# Fitting a minibinder to an arginine-rich site on RlpA

How does a small protein grip a surface where positive charges crowd around aromatic rings? Charged groups need water or polar partners, while rings favor burial, and a binder has to accommodate both within a small area. This site belongs to the probable endolytic peptidoglycan transglycosylase RlpA from Candidatus Cloacimonadota.

The target sequence, possibly one domain of the protein: MDSQHNSEPPERMVASYYGGRFHGRKTASGERFDKNALTCAHRSLPFDTILIVTNPKNGKSVTVRVNDRGPFTRGRDVDLSYAAAKEIDMLRAGVIPVDVVVVEPLTEMPSEITLEDTASDSSITIR

The starting minibinder, 64 residues long: KHYKIYVYPNENADEDDIDRILMRGERNLDGEGPIDVDEKDLELFLSFYKEQFKDKFSYKVIEQ

Folding the sequences together gives this model.
């Protein structure tokens, strides 16, 4: 059975991160922002979507969960929590390009069935 | 094209609503100033705000 872990190539985005004043404020998902949690804001991705965010300058990656909305300002695509920004070493730069991969939830993976039949096409389950 | 969008909490908003409305999905909380959005994001922003805050705010959109 072939593992189909992710279905899309990385997308280049512009990342910034939350200032400390936001700690404890309610996010768009209803959760309180925790600067120490690995979370992010995105304009439209569903809440609880998992992203792998890579700083292309140093190759460091962090996995974050979408729990907030925005940024909507032109030229910005994702706002990382302080902890996430620290993990990819972007605190000094403030705003950087990043490569982002959307990770599908495990419950959507067909971890199970690969029926090899006469057709070379298997059902591609996008997770 | 891009737009400046002003948002204004009204009397239906409580203190948490006011804070969330003024945040504008942006980490800029310097008062009631506008957010600058690309044309492709205008409807996304407005749809999000109407869903999240319903009749607790008003807004003004100025084309640039």
């Amino acid at each position: 059975m072939d593992s189909q872990h992710n279905s899309e190539p990385p997308e280049r985005m512009v990342a910034s991160y939350y200032g400390g004043r936001f700690h404890g404020r309610k996010t768009a998902s209803g959760e309180r922002f925790d600067k120490n949690a690995l979370t992010c804001a995105h304009r439209s991705l569903p809440f609880d979507t998992i992203l792998i965010v890579t700083n292309p300058k140093n190759g460091k990656s962090v996995t974050v969960r979408v729990n907030d909305r925005g940024p909507f300002t032109r030229g910005r695509d994702v706002d990382l929590s302080y902890a996430a920004a620290k993990e990819i070493d972007m605190l000094r730069a403030g705003v950087i390009p990043v490569d982002v991969v959307v990770v599908e939830p495990l419950t959507e993976m067909p971890s199970e069935i690969t029926l090899e039949d006469t057709a070379s096409d298997s059902s591609i389950t996008i997770r | 094209k891009h737009y400046k969008i002003y948002v204004y909490p009204n009397e239906n908003a409580d203190e948490d609503d006011i804070d969330r409305i003024l945040m504008r999905g942006e980490r800029n909380l310097d008062g009631e100033g506008p957010i600058d959005v690309d044309e492709k994001d205008l409807e996304l922003f407005l749809s999000f705000y109407k869903e999240q805050f319903k009749d607790k705010f008003s807004y003004k959109v100025i084309e640039q």

All structures and binding effects described here come from computation, and none has been measured. Each design is made from and compared with the current lead, meaning the best sequence so far.

## The helices

What happens on changing aspartate 41 to tyrosine and phenylalanine 48 to methionine in the binder's second helix? Asp41 forms a salt bridge with target Arg43, and Phe48 rests against target Ala28, Arg69 and Phe72.

The design is predicted to bind more weakly, so the starting sequence remains the current lead. No reliable bound arrangement emerges. Losing the charge pair or the ring could be responsible, but their effects cannot be separated.

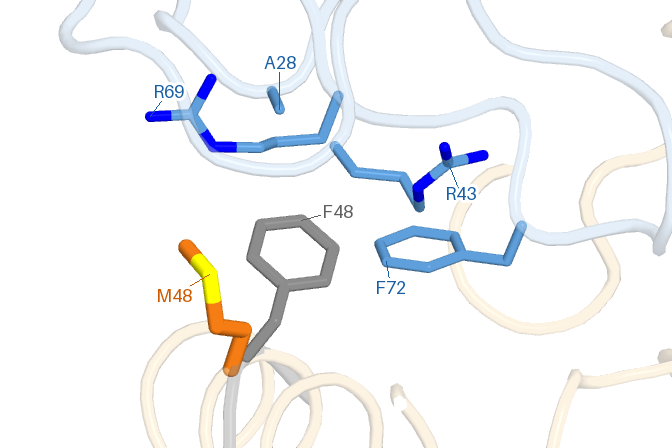
Phenylalanine 48 to methionine is overlaid on the earlier pose, with the old side chain gray, the new one orange, and target Ala28, Arg43, Arg69 and Phe72 blue. In every panel, a dashed line is a polar contact in that particular model; only those that persist from model to model count as bonds in the text.

How about aspartate 19 to phenylalanine, in the first helix, with aspartate 41 to asparagine? These acids pair with target Arg25 and Arg43, respectively.

Predicted to bind much more tightly, this design becomes the current lead. Binder Phe19 lies against target Arg21, Phe22 and Arg25, while Asn41 still touches target Arg43. Binder Asp16 takes over the salt bridge to Arg25, binder Gln52 meets target Ala28, and binder Lys40 no longer sits beside the like charge of Arg43. The new ring probably buries surface against an aromatic neighbor and two arginine side chains, though neither substitution is tested alone.

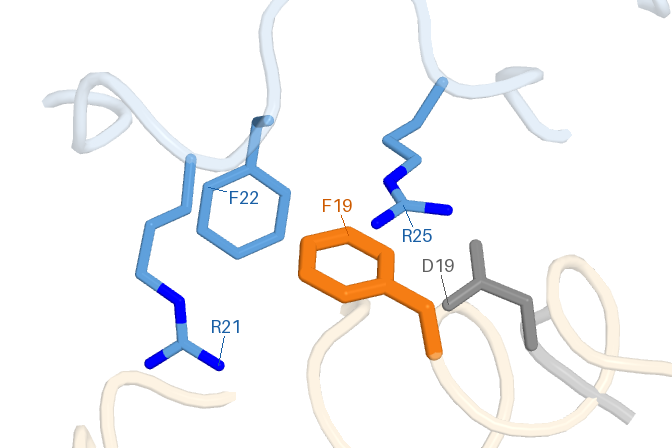
Aspartate 19 to phenylalanine is shown with target Arg21, Phe22 and Arg25.

## The central loop and its flanks

What follows from glycine 25 to methionine together with arginine 27 to glutamate? Gly25, ending the first helix, only grazes target Pro71. Arg27, in the following loop, pairs with target Asp79 and lies against the positively charged target Arg76.

The pair is predicted to bind far more weakly and is dropped. Binder Met25 contacts target Tyr18 and Phe22 and makes a backbone hydrogen bond with target Gly19, which Glu27 also touches. However, binder Ile35 leaves target Phe72 and Thr73. The new contacts apparently fail to repay the lost packing and salt bridge.

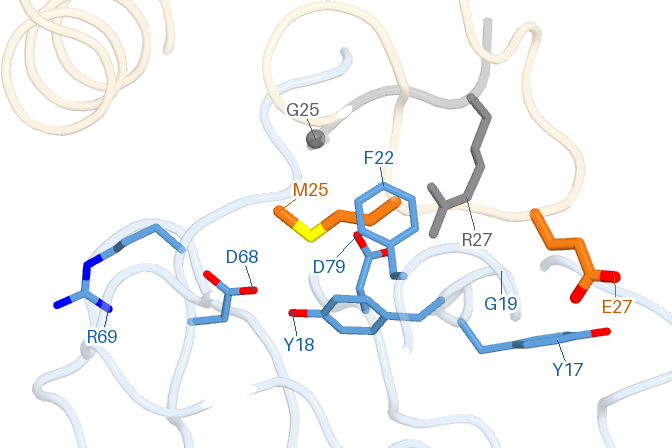
Arginine 27 to glutamate and glycine 25 to methionine appear near target Tyr18, Gly19, Phe22 and Asp79, with the old binder overlaid on the new pose.

What does aspartate 36 to leucine do in the second strand? Asp36 holds target Arg74 through packing, a salt bridge and a hydrogen bond between backbones.

This design is predicted to bind much more weakly, and it cannot be placed on the target with confidence. Leucine retains the backbone groups, so the likely cost is replacing a negative charge with a greasy side chain beside arginine.

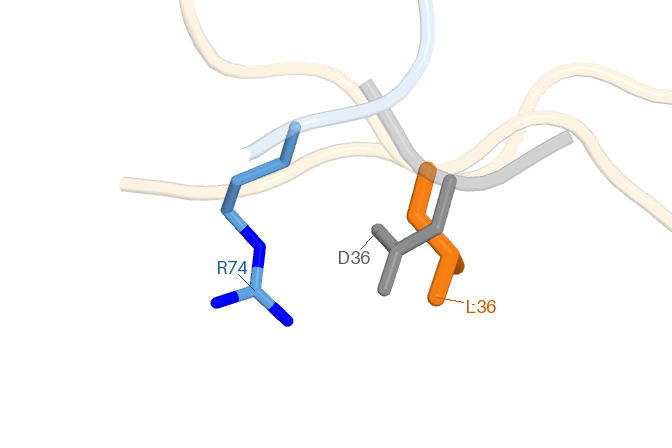
Aspartate 36 to leucine is shown beside target Arg74.

And arginine 27 to tyrosine? In the current lead, this loop arginine touches target Arg76 and forms a salt bridge with target Asp79.

The tyrosine version is predicted to bind more weakly and is set aside. Its ring finds target Tyr18, a contact that seems not to make up for the charge pair.

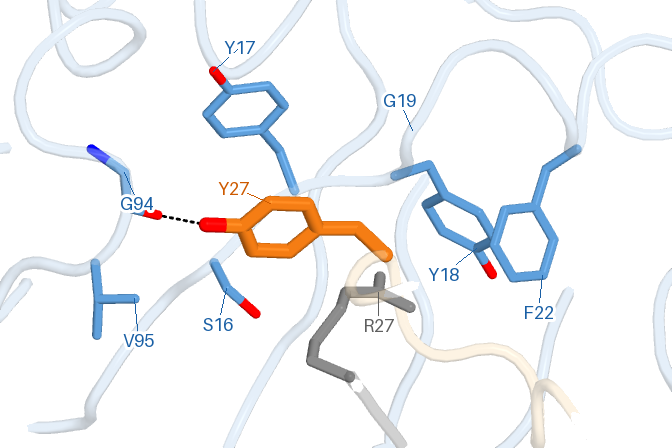
Arginine 27 to tyrosine appears with target Tyr17, Tyr18, Gly19 and Phe22, with the old binder superimposed on the new pose.

## Around target Phe72

What is the effect of leucine 44 to valine? From the second helix, Leu44 reaches target Arg43 and Phe72.

With valine, the design is predicted to bind far more weakly. The shorter side chain only brushes Phe72, although binder Asn41 gains a hydrogen bond to Arg43. Lost reach is the likely cause, and valine's lower preference for helices may add to it.

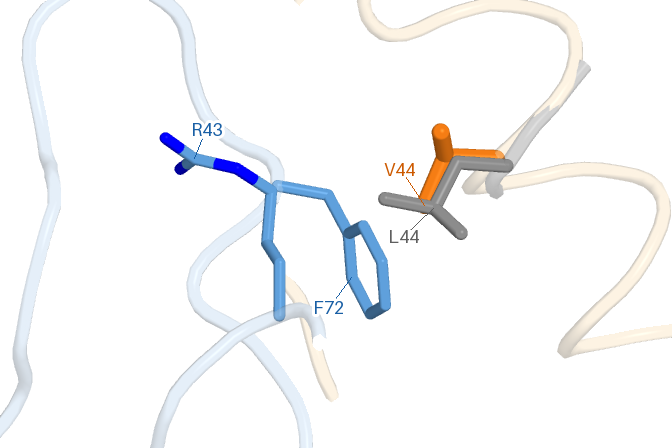
Leucine 44 to valine is shown with target Arg43 and Phe72.

How does the second strand respond to isoleucine 35 to alanine plus valine 37 to tyrosine? Both original residues touch target Phe72, and Ile35 also meets target Thr73.

The combination is predicted to bind much more weakly, with no dependable model of the complex. Alanine may leave a gap or tyrosine may crowd the site. Neither is kept.

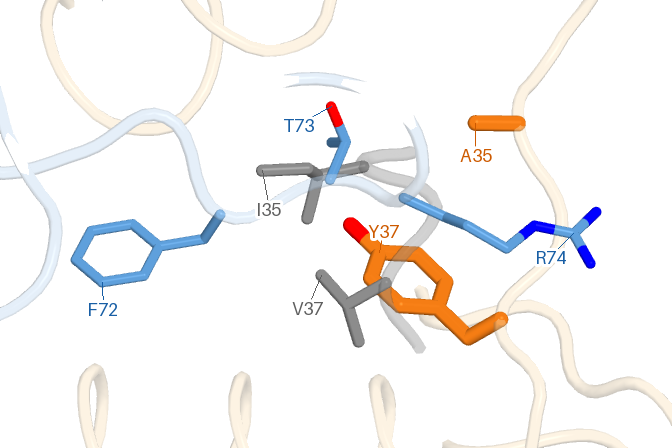
Valine 37 to tyrosine and isoleucine 35 to alanine are shown with target Phe72, Thr73 and Arg74.

## The first helix and its partners

What comes of changing aspartate 16 to arginine? In the current lead, this first-helix acid pairs with target Arg25.

Reversing the charge gives a design predicted to bind far more weakly, and its placement is uncertain. Repulsion from target Arg25, Lys26 and Arg32 is a plausible reason.

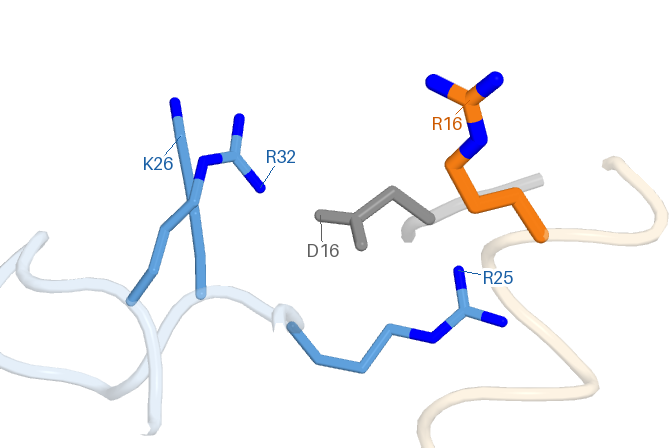
Aspartate 16 to arginine is shown near target Arg25, Lys26 and Arg32.

What about aspartate 16 to glutamate with arginine 24 to tyrosine? Asp16 has its salt bridge to target Arg25, while Arg24, farther along the helix, has no consistent target partner.

This design is predicted to bind more tightly, and both substitutions enter the current lead. Binder Glu16 pairs with target Arg32 and hydrogen-bonds to the backbone of target Lys26. Binder Tyr24 lies against target Asp68 and Arg69, hydrogen-bonding to Asp68 and the backbone of target Ala28. Binder Asp30 also gains a salt bridge to target Arg21. Glutamate's longer reach and tyrosine's polar-tipped ring may both contribute.

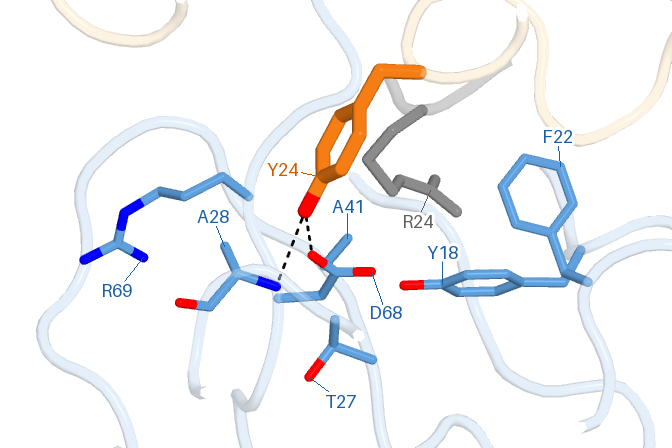
Arginine 24 to tyrosine is shown among target residues including Ala28, Asp68 and Arg69.

How do glutamate 16 to proline and isoleucine 35 to methionine fare together? Glu16 engages target Lys26 and Arg32, and Ile35 covers target Phe72 and Thr73.

The result is predicted to bind much more weakly, and no convincing bound structure appears. Proline removes the charge and may disturb the helix, while flexible methionine may fit the strand less well than isoleucine. Either could be responsible.

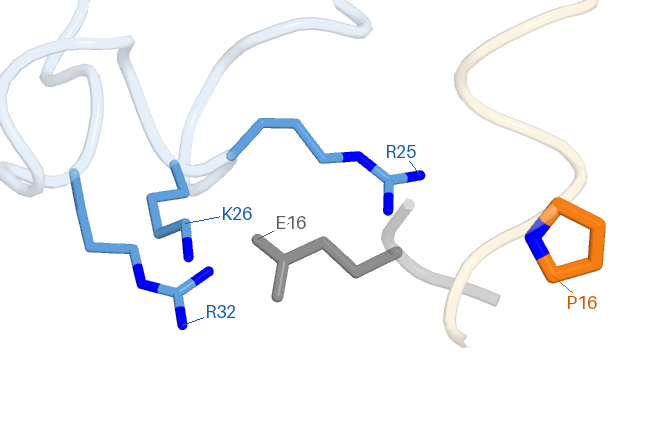
Glutamate 16 to proline is overlaid on the earlier pose beside target Arg25, Lys26 and Arg32.

What changes with methionine 23 to lysine and glutamine 52 to tryptophan? Met23, in the first helix, touches target Phe22, and Gln52, in the second, touches target Ala28.

Predicted to bind more weakly, the design is not kept. Both positions retain their partners, but binder Glu16 switches from target Arg32 to Arg25, and binder Asp30 loses target Arg21. Lysine may be a poorer cover for a ring surrounded by positive charges, or tryptophan's bulk may shift the fit.

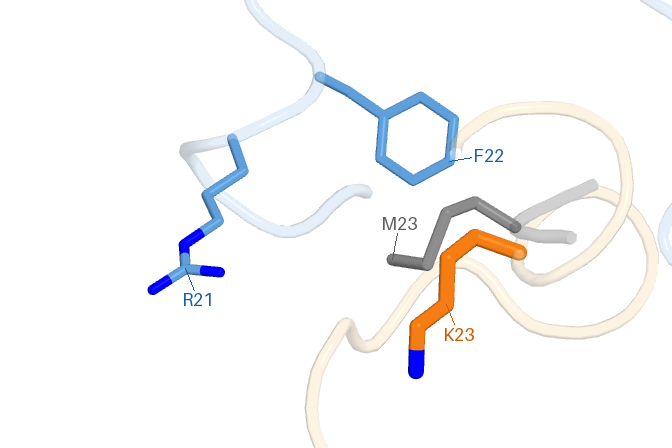
Methionine 23 to lysine is shown with target Arg21 and Phe22.

## The loop, second strand and second helix

What if the substitutions are arginine 27 to glutamine and isoleucine 35 to arginine? In the current lead, Arg27 pairs with target Asp68 and Asp79, touches target Tyr18 and Phe22, and hydrogen-bonds to the backbone of target Arg69. Ile35 still meets target Phe72 and Thr73.

This design is predicted to bind far more weakly. Gln27 makes no lasting contact, and Arg35 keeps only Thr73. Binder Asp30 loses its salt bridge to target Arg21, and binder Asp36 its packing against target Arg74. Lost charge pairing and a less covered Phe72 are both plausible causes.

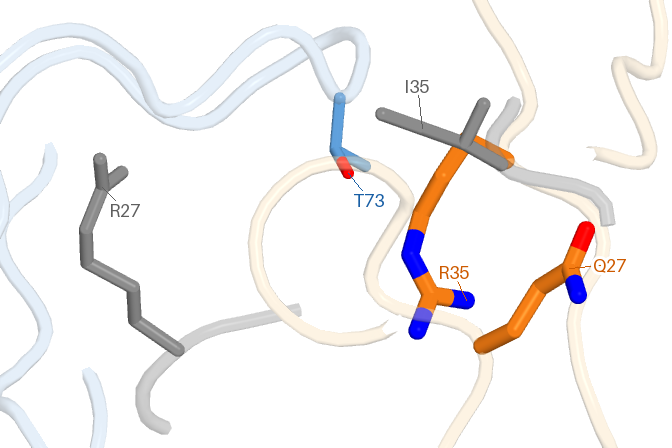
Arginine 27 to glutamine and isoleucine 35 to arginine appear with target Thr73, with the old binder overlaid on the new pose.

How does aspartate 30 to glutamate affect the loop? Asp30 forms a salt bridge with target Arg21.

The longer acid yields a design predicted to bind more weakly, so aspartate stays. Glu30 finds no stable target partner, suggesting that geometry matters here as well as charge.

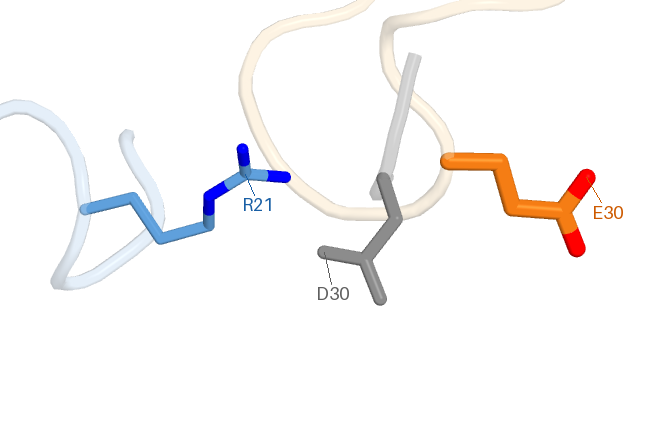
Aspartate 30 to glutamate is shown with target Arg21.

What results from isoleucine 35 to glycine with phenylalanine 45 to isoleucine? Ile35 contacts target Phe72 and Thr73, while Phe45 meets Phe72 from the second helix.

Together they give a design predicted to bind much more weakly. Ile45 still touches Phe72, but Gly35 loses contact. Binder His2 and Asp36 stop packing against target Arg74, and binder Asp30 loses its salt bridge. Glycine may loosen the strand, although the lost ring could also matter.

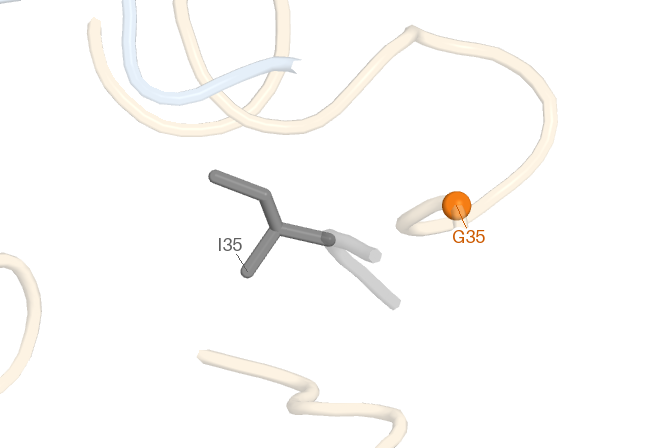
Isoleucine 35 to glycine is shown with the old binder overlaid on the new pose and no target residue near enough to draw.

What about phenylalanine 48 to alanine? This second-helix ring spans target Ala28, Arg69 and Phe72.

Without the ring, the design is predicted to bind far more weakly. Ala48 touches only Phe72, and binder Tyr24 loses its hydrogen bonds to target Ala28 and Asp68, although binder Asn41 gains one to the Phe72 backbone. Phe48 probably both fills space and helps position Tyr24.

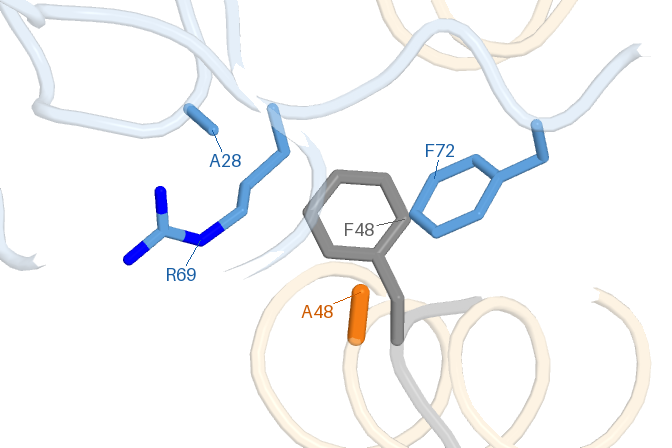
Phenylalanine 48 to alanine is shown with target Ala28, Arg69 and Phe72.

What does tyrosine 49 to leucine do? Tyr49, also in the second helix, makes no consistent contact with the target.

The design is predicted to bind more tightly and becomes the current lead. Leu49 has no regular target partner either. Binder Glu26 gains packing and a hydrogen bond with target Thr73, while binder Arg27 loses its packing on target Tyr18 and Asp79 and its hydrogen bond to target Arg69. These contacts do not clearly explain the gain.

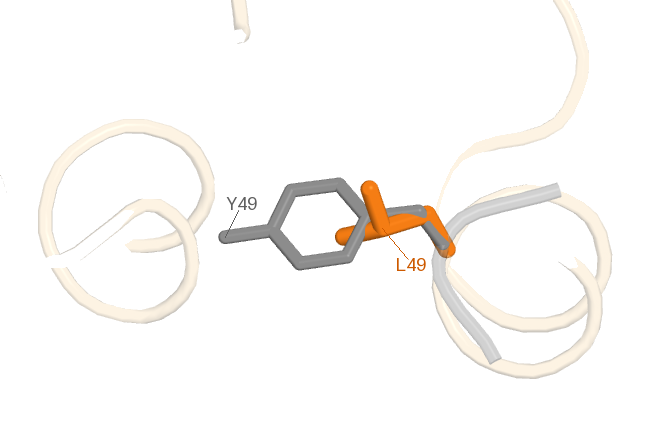
Tyrosine 49 to leucine is shown with no target residue close enough to draw.

## The whole interface

The best design overall: KHYKIYVYPNENADEEDIFRILMYGERNLDGEGPIDVDEKNLELFLSFLKEQFKDKFSYKVIEQ

It carries Glu16, Phe19, Tyr24, Asn41 and Leu49. Its interface is modelled with confidence, and it is predicted to bind much more tightly than the starting sequence.

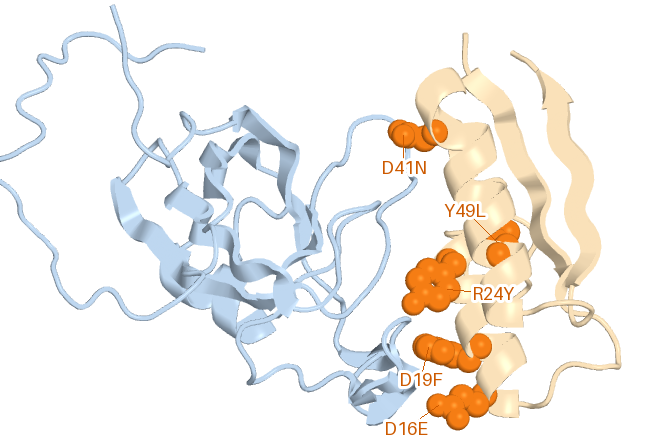
The final complex shows the target in pale blue and the binder in pale orange, with side chains that differ from the start as orange spheres.

What does this target want from a binder? The predictions favor substantial hydrophobic side chains around target Phe72, supplied by binder Ile35, Leu44, Phe45 and Phe48. The evidence is clearest at positions 44 and 48, where single substitutions to smaller residues sharply weaken predicted binding. Binder Phe19 and Met23 cover target Phe22, and binder Tyr24 adds a ring that can hydrogen-bond to target Ala28 and Asp68.

Around this packing, the predictions favor acids facing the target's arginines: binder Glu16 near Arg32, and binder Asp36 and Asp38 beside Arg74, with Asp36 also bonding backbone to backbone. Binder Arg27 and Asp30 are preferred to the replacements tried, though neither is a steady contact in the final model. The changes to avoid are thinning the cover on target Phe72, placing a positive charge at binder position 16, and trading the acid at binder position 36 for a hydrophobic side chain.